# Nanobody variants against a Haloechinothrix STAS domain-containing protein

Target sequence: MRPDTIDLSLDHPTQDVAVVTAAGVVDAATVGRLDELLAPRLSCAVSMVVLDVSRVHFLGITAVQSILAASRRMRARGGRFCLVGHPHCVERALRAANFAGQVERYSTVDEALDSHTGMLAGR

Starting nanobody, numbered sequentially along the chain: QVQLVESGGSLVQPGGSLRLSCAASGRTSSIKAMGWFRQAPGKEREFVAAINWNDGSTNYADSAKGRFTLSRDNTKNTVYLQMNSLKPDDTAVYYCAAAHYSSRTANPNFYGYWGQGTQVTVSS

The predicted pose of the binder on its target:
Amino acid sequence: MRPDTIDLSLDHPTQDVAVVTAAGVVDAATVGRLDELLAPRLSCAVSMVVLDVSRVHFLGITAVQSILAASRRMRARGGRFCLVGHPHCVERALRAANFAGQVERYSTVDEALDSHTGMLAGR
Amino acid sequence: QVQLVESGGSLVQPGGSLRLSCAASGRTSSIKAMGWFRQAPGKEREFVAAINWNDGSTNYADSAKGRFTLSRDNTKNTVYLQMNSLKPDDTAVYYCAAAHYSSRTANPNFYGYWGQGTQVTVSS
């Protein structure tokens, strides 16, 4: 992995759930790519978005604000936004932003998926 | 399409052992996880064990830990559930399940392919 870059992937464990995996650096220079990948999923297609940050080693304040906004968009339309992983850099950034309690958190993607109730998503 | 066929279900005495097999066929390259669920009469289907196809890591229900071992044959699309120290509470139809996402989730909703089940009965 190159320094100061972001790696992103998208998976759909079901048609109703999107899992976005981020690795590397999420800051003002890279967060636009994350926002672009998330945006279609925040609009309609799924009831649950999982953002896995377990392999993120830098999370900037702009990125925290984008994650908060994504969570609010999902909740506003009756969906769920789940943040997965507890790297030290992420924990520090979330604490600095008073993020606690504002986004649903899990330690692993499996735990987030375990919590999903299936067909009742957003409707 | 993926088809799953379970085998190995039988009647055994308490304390006995059984090995269940599940063979996958069809578009098996789409399989990224496999697992076992079980359902006793009048009860909800419950998770037993799952294996992540990418890294081989496993997840076990608390009721299975220490007694059951999930493994796979690296040369085939087959998983095995070795069940030891069987108890009457283990009596159920055991279902093999597969998913196209690399996971060990206990949530059956993420498994898109299911076998027909094999009966395991633990009785004196």
């Amino acid at each position: 992995m190159r320094p100061d870059t972001i790696d992103l992937s998208l998976d759909h464990p079901t048609q109703d759930v999107a899992v976005v995996t981020a690795a590397g650096v999420v800051d003002a220079a890279t967060v636009g790519r994350l926002d672009e990948l998330l945006a279609p999923r925040l609009s309609c297609a799924v009831s649950m978005v999982v953002l896995d940050v377990s392999r993120v080693h830098f999370l900037g304040i702009t990125a925290v604000q984008s994650i908060l906004a994504a969570s609010r968009r999902m909740r506003a339309r009756g969906g769920r936004f789940c943040l997965v992983g507890h790297p030290h850099c992420v924990e520090r950034a979330l604490r600095a932003a008073n993020f606690a309690g504002q986004v649903e958190r899990y330690s692993t993607v499996d735990e987030a998926l375990d919590s999903h109730t299936g067909m009742l998503a957003g409707r | 399409q993926v088809q799953l066929v379970e085998s190995g279900g039988s009647l055994v005495q308490p304390g006995g052992s059984l090995r269940l097999s599940c063979a996958a066929s069809g578009r098996t390259s789409s399989i990224k996880a496999m697992g076992w669920f079980r359902q006793a009469p009048g009860k909800e289907r419950e998770f037993v064990a799952a294996i992540n196809w990418n890294d081989g890591s496993t997840n076990y229900a608390d009721s299975a830990k220490g007694r059951f071992t999930l493994s796979r044959d690296n040369t085939k699309n087959t998983v095995y559930l070795q069940m030891n120290s069987l108890k009457p509470d283990d009596t159920a139809v055991y279902y093999c399940a597969a998913a196209h996402y690399s996971s060990r989730t206990a949530n059956p909703n993420f498994y898109g392919y299911w076998g027909q089940g094999t009966q395991v009965t633990v009785s004196s």

Every structure and every effect on binding described here is computed, not measured.

## T105->F

Q: In the binder's CDR3 loop, T105 hydrogen-bonds to D114 on a target helix. Which is predicted to bind more tightly, the T105->F variant or the baseline (the best design so far, here the starting nanobody)?

A: The baseline, by a wide margin. The variant has no reliable placement on the target. Phenylalanine cannot hydrogen-bond to the aspartate as threonine does, and its ring may be too bulky here.

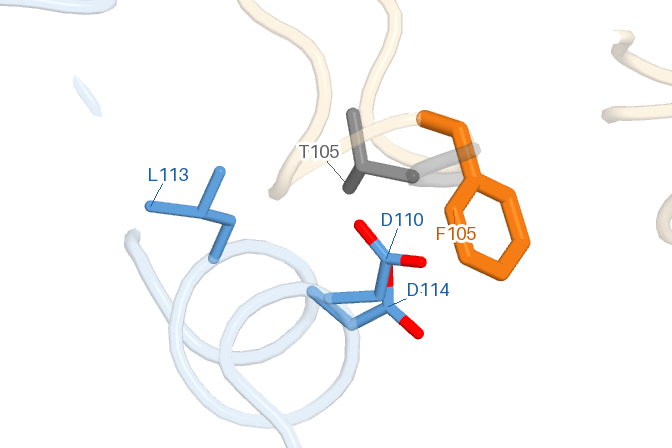
T105->F overlaid on the baseline pose near target D110, L113 and D114, with the old side chain gray, the new one orange and target residues blue. Only one of the repeated predictions is pictured each time, with dashes for its possible hydrogen bonds; a bond that most other predictions lack is treated as absent in the text.

## F110->K

Q: Binder F110, also in CDR3, rests against target P13, T14, V17, L113 and H116. Does F110->K damage predicted binding?

A: It does, severely, and the complex becomes uncertain. Proline, valine and leucine make this patch largely nonpolar, so it probably offers little to compensate a charged lysine for losing contact with water.

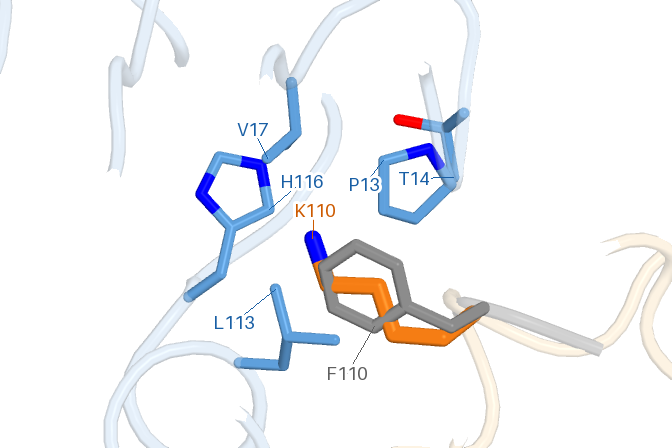
F110->K overlaid on the baseline pose near target P13, T14, V17, L113 and H116.

## F110->R

Q: How does F110->R, replacing the same ring between target P13 and L113, affect predicted recognition of the target?

A: Recognition suffers badly, with no dependable binding geometry. Arginine has a flat end group, as phenylalanine does, but it carries a charge and likely meets the same difficulty as lysine.

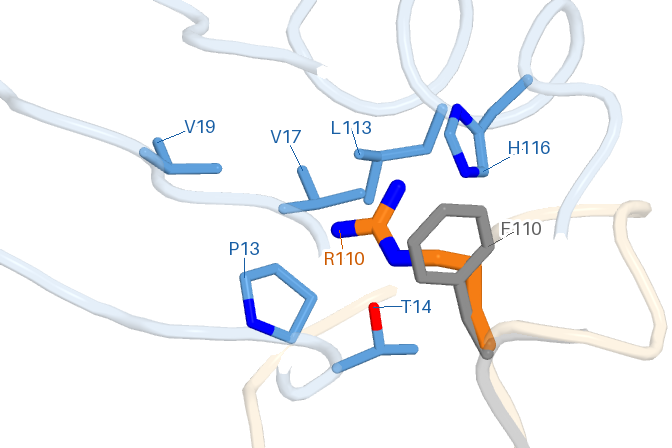
F110->R overlaid on the baseline pose near target P13, T14, V17, V19, L113 and H116.

## Y101->N

Q: Binder Y101 in CDR3 lies against target D11, P13, V109 and L113. Does Y101->N favour or disfavour predicted binding?

A: It strongly disfavours binding, and no convincing complex emerges. Tyrosine spans a strand, a loop and a helix of the target. The short, polar asparagine probably cannot cover that mostly nonpolar surface.

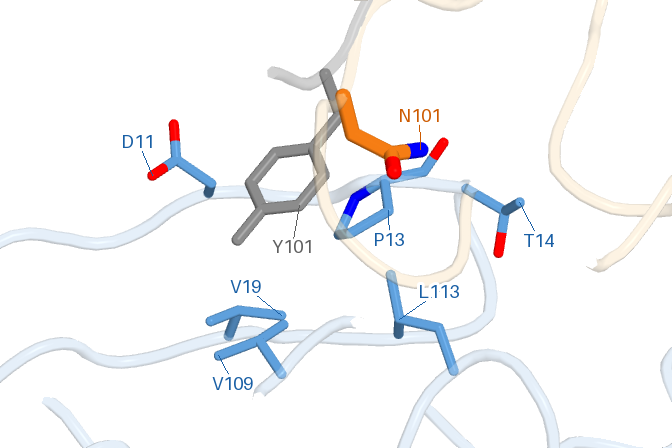
Y101->N overlaid on the baseline pose near target D11, P13, T14, V19, V109 and L113.

## A106->Y

Q: Binder A106 in CDR3 hydrogen-bonds through its backbone to target D114. Does A106->Y leave predicted affinity intact?

A: No, predicted affinity drops sharply, and the binder's position is unresolved. Tyrosine could in principle make the same backbone bond, so the contacts do not explain the loss. A broad, rigid ring may sit awkwardly against the helix.

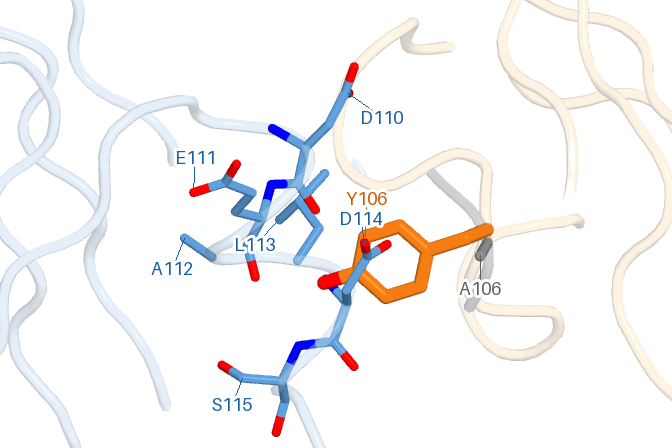
A106->Y overlaid on the baseline pose near target residues D110 through S115.

## H100->R

Q: Binder H100 in CDR3 hydrogen-bonds to the backbone of target H12. Which is expected to bind more tightly, the H100->R variant or the baseline?

A: Neither; they look about equivalent. R100 makes no lasting contact with the target, which suggests that the histidine's bond contributes little. The baseline keeps H100.

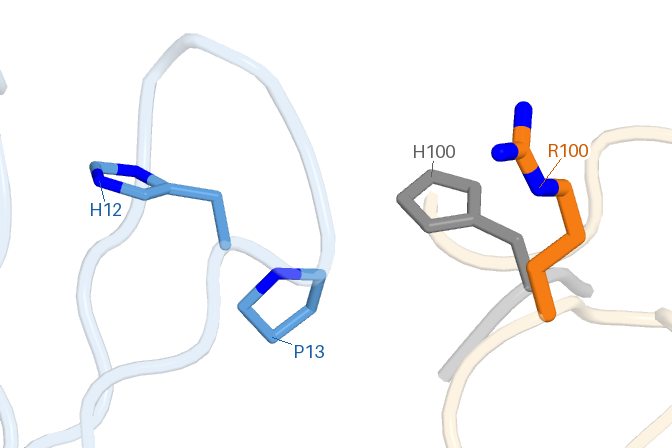
H100->R shown with target H12 and P13.

## T105->I

Q: Binder T105 supplies a hydrogen bond to target D114. Does T105->I harm predicted binding?

A: It does, heavily, leaving the docking in doubt. Isoleucine branches close to the backbone like threonine, but is larger and has no hydroxyl. Branching alone seems insufficient beside the aspartate.

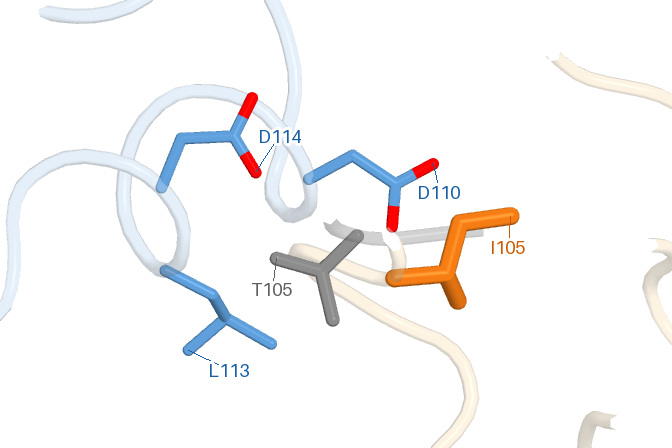
T105->I overlaid on the baseline pose near target D110, L113 and D114.

## N107->K

Q: Binder N107 in CDR3 hydrogen-bonds to the backbone of target L113 and H116, where the helix gives way to a loop. What does N107->K do to predicted recognition?

A: Recognition is much poorer, and the modelled arrangement is unreliable. Backbone atoms offer little freedom of position, and a long lysine probably cannot meet them as the compact asparagine amide does.

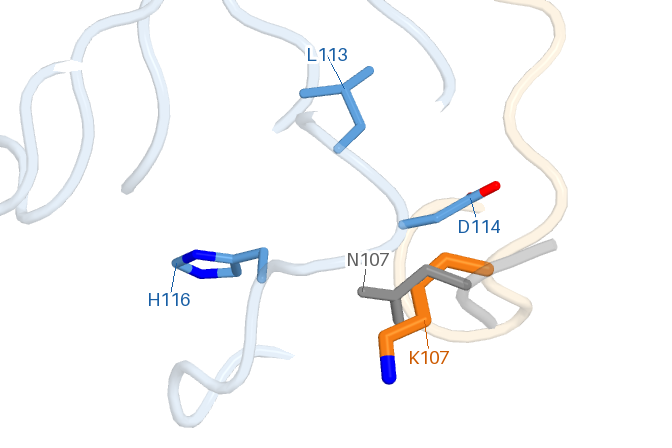
N107->K shown with target L113, D114 and H116.

## F110->Q

Q: Binder F110 covers the patch that includes target P13, V17 and L113. Is F110->Q predicted to favour or disfavour binding?

A: It disfavours binding greatly, and no trustworthy complex forms in the prediction. Glutamine is neutral, so charge is unlikely to be the whole problem with lysine and arginine. The patch appears to reject polar side chains more generally.

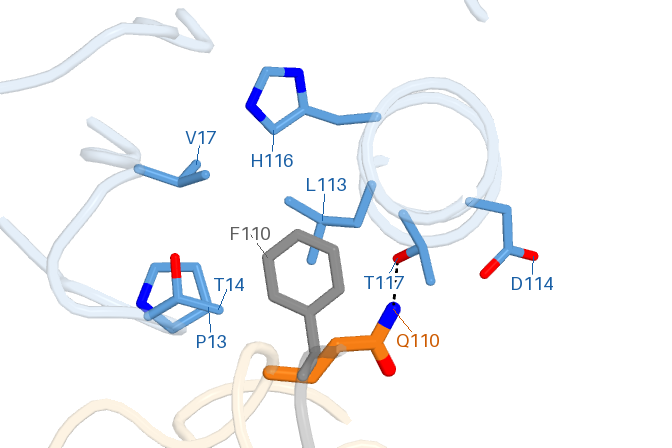
F110->Q shown with target P13, T14, V17, L113, D114, H116 and T117.

## A106->R

Q: Binder A106 holds target D114 only through a backbone hydrogen bond. Does A106->R leave predicted affinity unchanged?

A: No, predicted affinity increases. R106 keeps the backbone bond, lies against D114 and forms a salt bridge with it. Unlike tyrosine, arginine is flexible and positively charged, which likely lets it fit beside the acid and grip it in an additional way. This variant becomes the baseline, and R106 is carried forward.

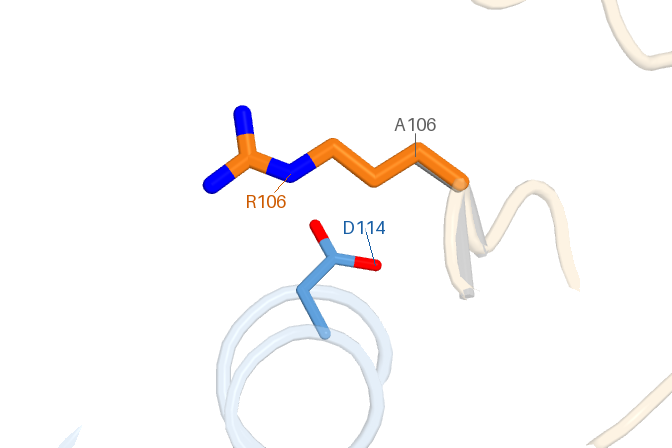
A106->R shown with target D114.

## N107->W

Q: Next to R106, binder N107 bonds to the backbone of target L113 and H116. Which has the tighter predicted binding, the N107->W variant or the baseline?

A: The baseline, by far. The variant finds no well-defined position. Tryptophan has a hydrogen-bond donor, but it is fixed in a large ring that probably cannot reproduce the asparagine's geometry.

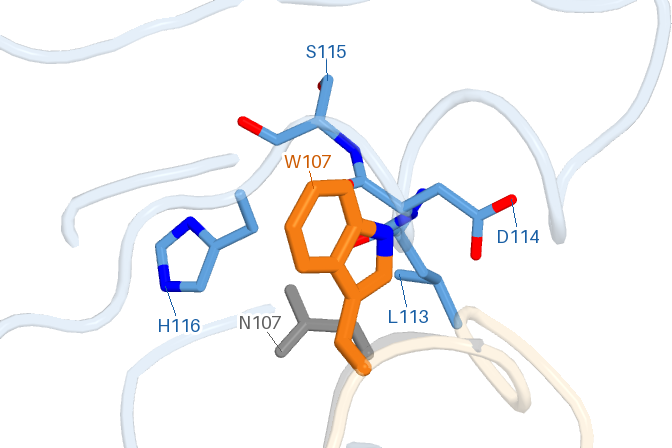
N107->W overlaid on the baseline pose near target L113, D114, S115 and H116.

## T105->V

Q: Binder T105 shares target D114 with R106 as a hydrogen-bond partner. Is T105->V expected to damage binding?

A: Yes, greatly, and the binding mode becomes unclear. Valine is nearly the same size and shape as threonine, with a methyl in place of the hydroxyl. That makes this good evidence that the hydroxyl's bond to D114 matters, even with R106 present.

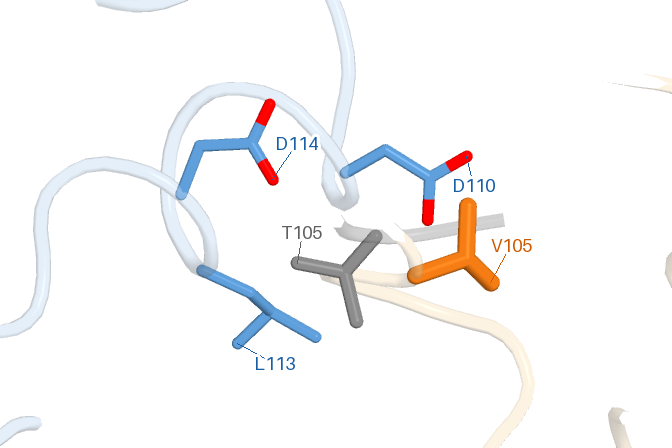
T105->V overlaid on the baseline pose near target D110, L113 and D114.

## F110->K with R106 present

Q: Binder F110 contacts target P13, T14, V17, L113 and H116. How does F110->K affect predicted recognition now that the baseline carries R106?

A: Recognition again suffers greatly, without a credible docked structure. The added salt bridge apparently cannot offset placing a charge on the nonpolar patch.

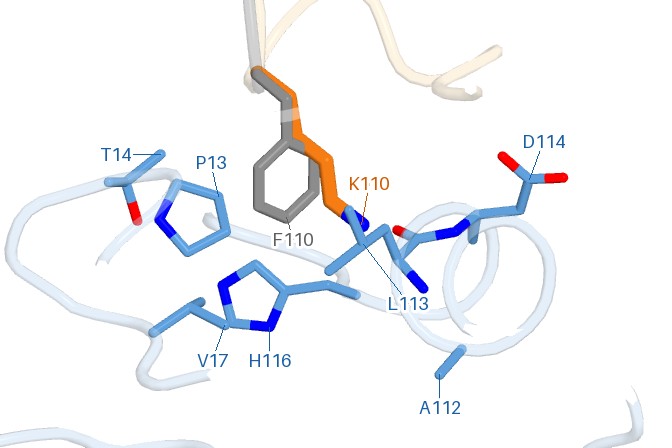
F110->K overlaid on the R106 baseline pose near target P13, T14, V17, A112, L113, D114 and H116.

## N107->K with R106 present

Q: Binder N107 links to the target backbone at L113 and H116. On the R106 baseline, does N107->K favour or disfavour predicted binding?

A: It strongly disfavours binding, as before, and the placement is uncertain. A positive charge helps one position earlier, but here the partners are backbone atoms, for which precise reach probably counts more than charge.

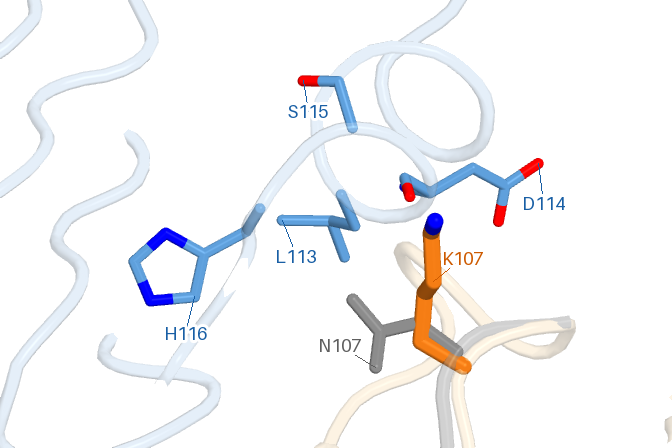
N107->K overlaid on the R106 baseline pose near target L113, D114, S115 and H116.

## N107->S

Q: The amide of binder N107 reaches the backbone of target L113 and H116. Does predicted affinity stay intact with N107->S?

A: No, predicted affinity falls steeply, and the complex is poorly defined. Serine is polar, but likely too short to bridge both partners. Together with lysine and tryptophan, it suggests a need for asparagine's particular length and bonding pattern.

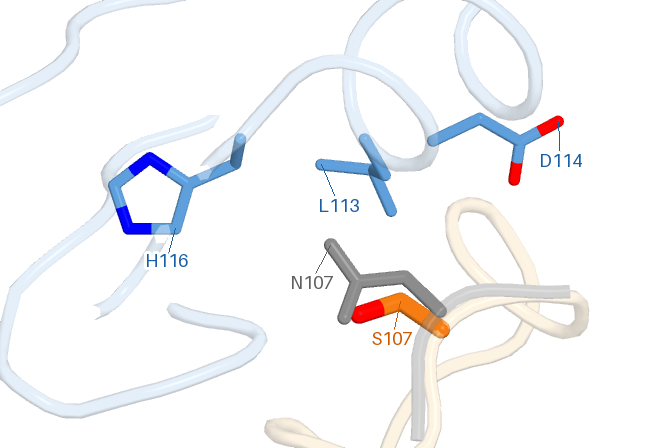
N107->S overlaid on the baseline pose near target L113, D114 and H116.

## F110->V

Q: The ring of binder F110 touches target P13, T14, V17, L113 and H116. Which is predicted to bind more tightly, the F110->V variant or the baseline?

A: The F110->V variant. V110 still sits against target P13, T14 and L113, though it no longer reaches V17 or H116. Elsewhere, binder N109 now touches target T14, binder H100 loses its bonds to the backbone of target H12 and P13, and binder R104 loses its salt bridge with target D110.

Valine keeps the nonpolar character that lysine, arginine and glutamine lack, and its smaller size may let the loop settle differently. With several contacts lost, however, the contacts alone do not explain the gain. The new baseline carries both R106 and V110.

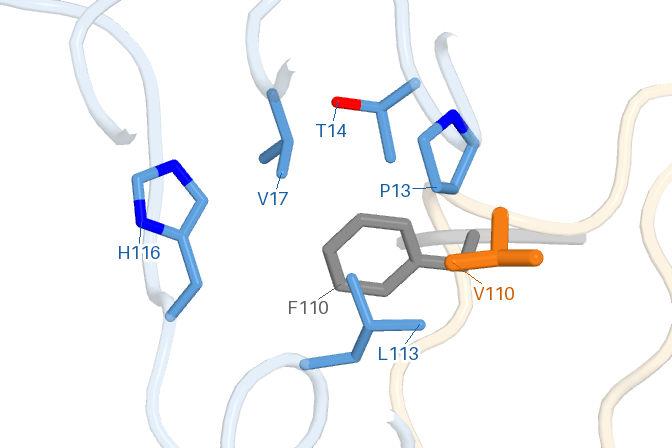
F110->V shown with target P13, T14, V17, L113 and H116.

## K32->Y

Q: Binder K32 lies in CDR1 and has no consistent contact with the target. Does K32->Y damage predicted binding?

A: It does, severely, and the binder can no longer be placed with confidence. No lost target contact accounts for this. An indirect effect on the shape of the binder's loops is possible, but speculative.

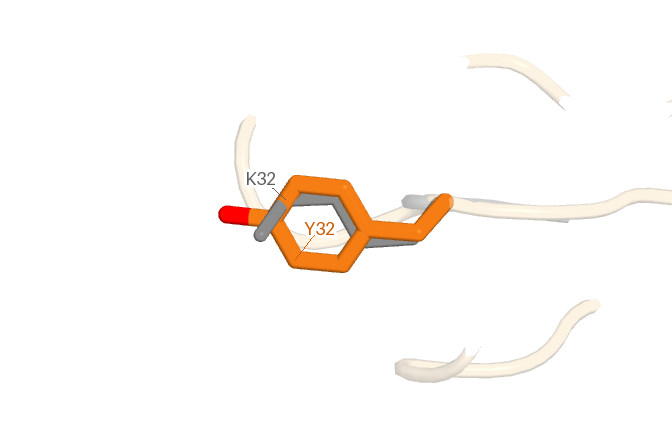
K32->Y overlaid on the baseline pose, with no target residue close enough to be drawn.

## T105->Y

Q: In the current baseline, binder T105 leans on target L113 as well as hydrogen-bonding to D114. What is the effect of T105->Y on predicted recognition?

A: Recognition is far worse, with no settled arrangement. Tyrosine has a hydroxyl, but carries it at the far end of a ring, probably beyond the spot where D114 can accept its bond. Alongside phenylalanine, isoleucine and valine, this points to a need for a hydroxyl close to the backbone.

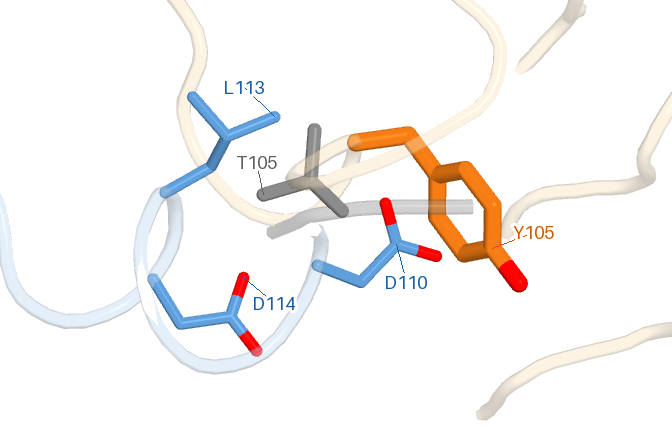
T105->Y overlaid on the baseline pose near target D110, L113 and D114.

## The resulting design

The best design overall carries A106->R + F110->V. Its predicted binding is far better than that of the starting nanobody, and its modelled interface is moderately confident.

Final sequence: QVQLVESGGSLVQPGGSLRLSCAASGRTSSIKAMGWFRQAPGKEREFVAAINWNDGSTNYADSAKGRFTLSRDNTKNTVYLQMNSLKPDDTAVYYCAAAHYSSRTRNPNVYGYWGQGTQVTVSS

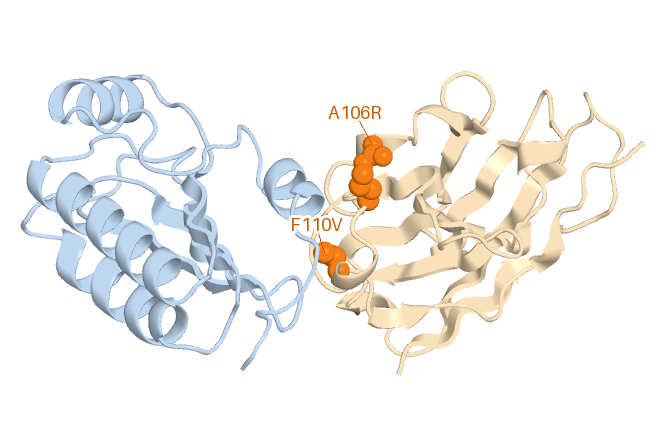
The whole final complex, with the target pale blue, the binder pale orange and the side chains that differ from the start as orange spheres.

## What this target wants from a binder

The predictions favour a CDR3 that pairs polar groups with the acids of the target helix and covers the neighbouring nonpolar surface. Target D114 is the focus of the polar contacts. It suits threonine at binder 105, with its short-reach hydroxyl, and arginine at 106, which adds a salt bridge to a backbone bond. Asparagine is favoured at 107, where it meets the backbone of target L113 and H116. Binder S103 and the backbone of R104 bond to target D110, although neither position was varied.

Around target P13 and L113, the predictions favour keeping the tyrosine ring at binder 101 and a nonpolar side chain at 110, where valine outperforms phenylalanine in the presence of R106. Binder N109 adds a contact with target T14, while position 100 accepts histidine or arginine about equally in the starting design.

The predictions argue against polar or charged residues at binder 110, asparagine at 101, nonpolar or aromatic residues at 105, tyrosine at 106, and longer or shorter substitutes at 107. They also favour keeping binder K32 over tyrosine, even though it makes no lasting contact with the target.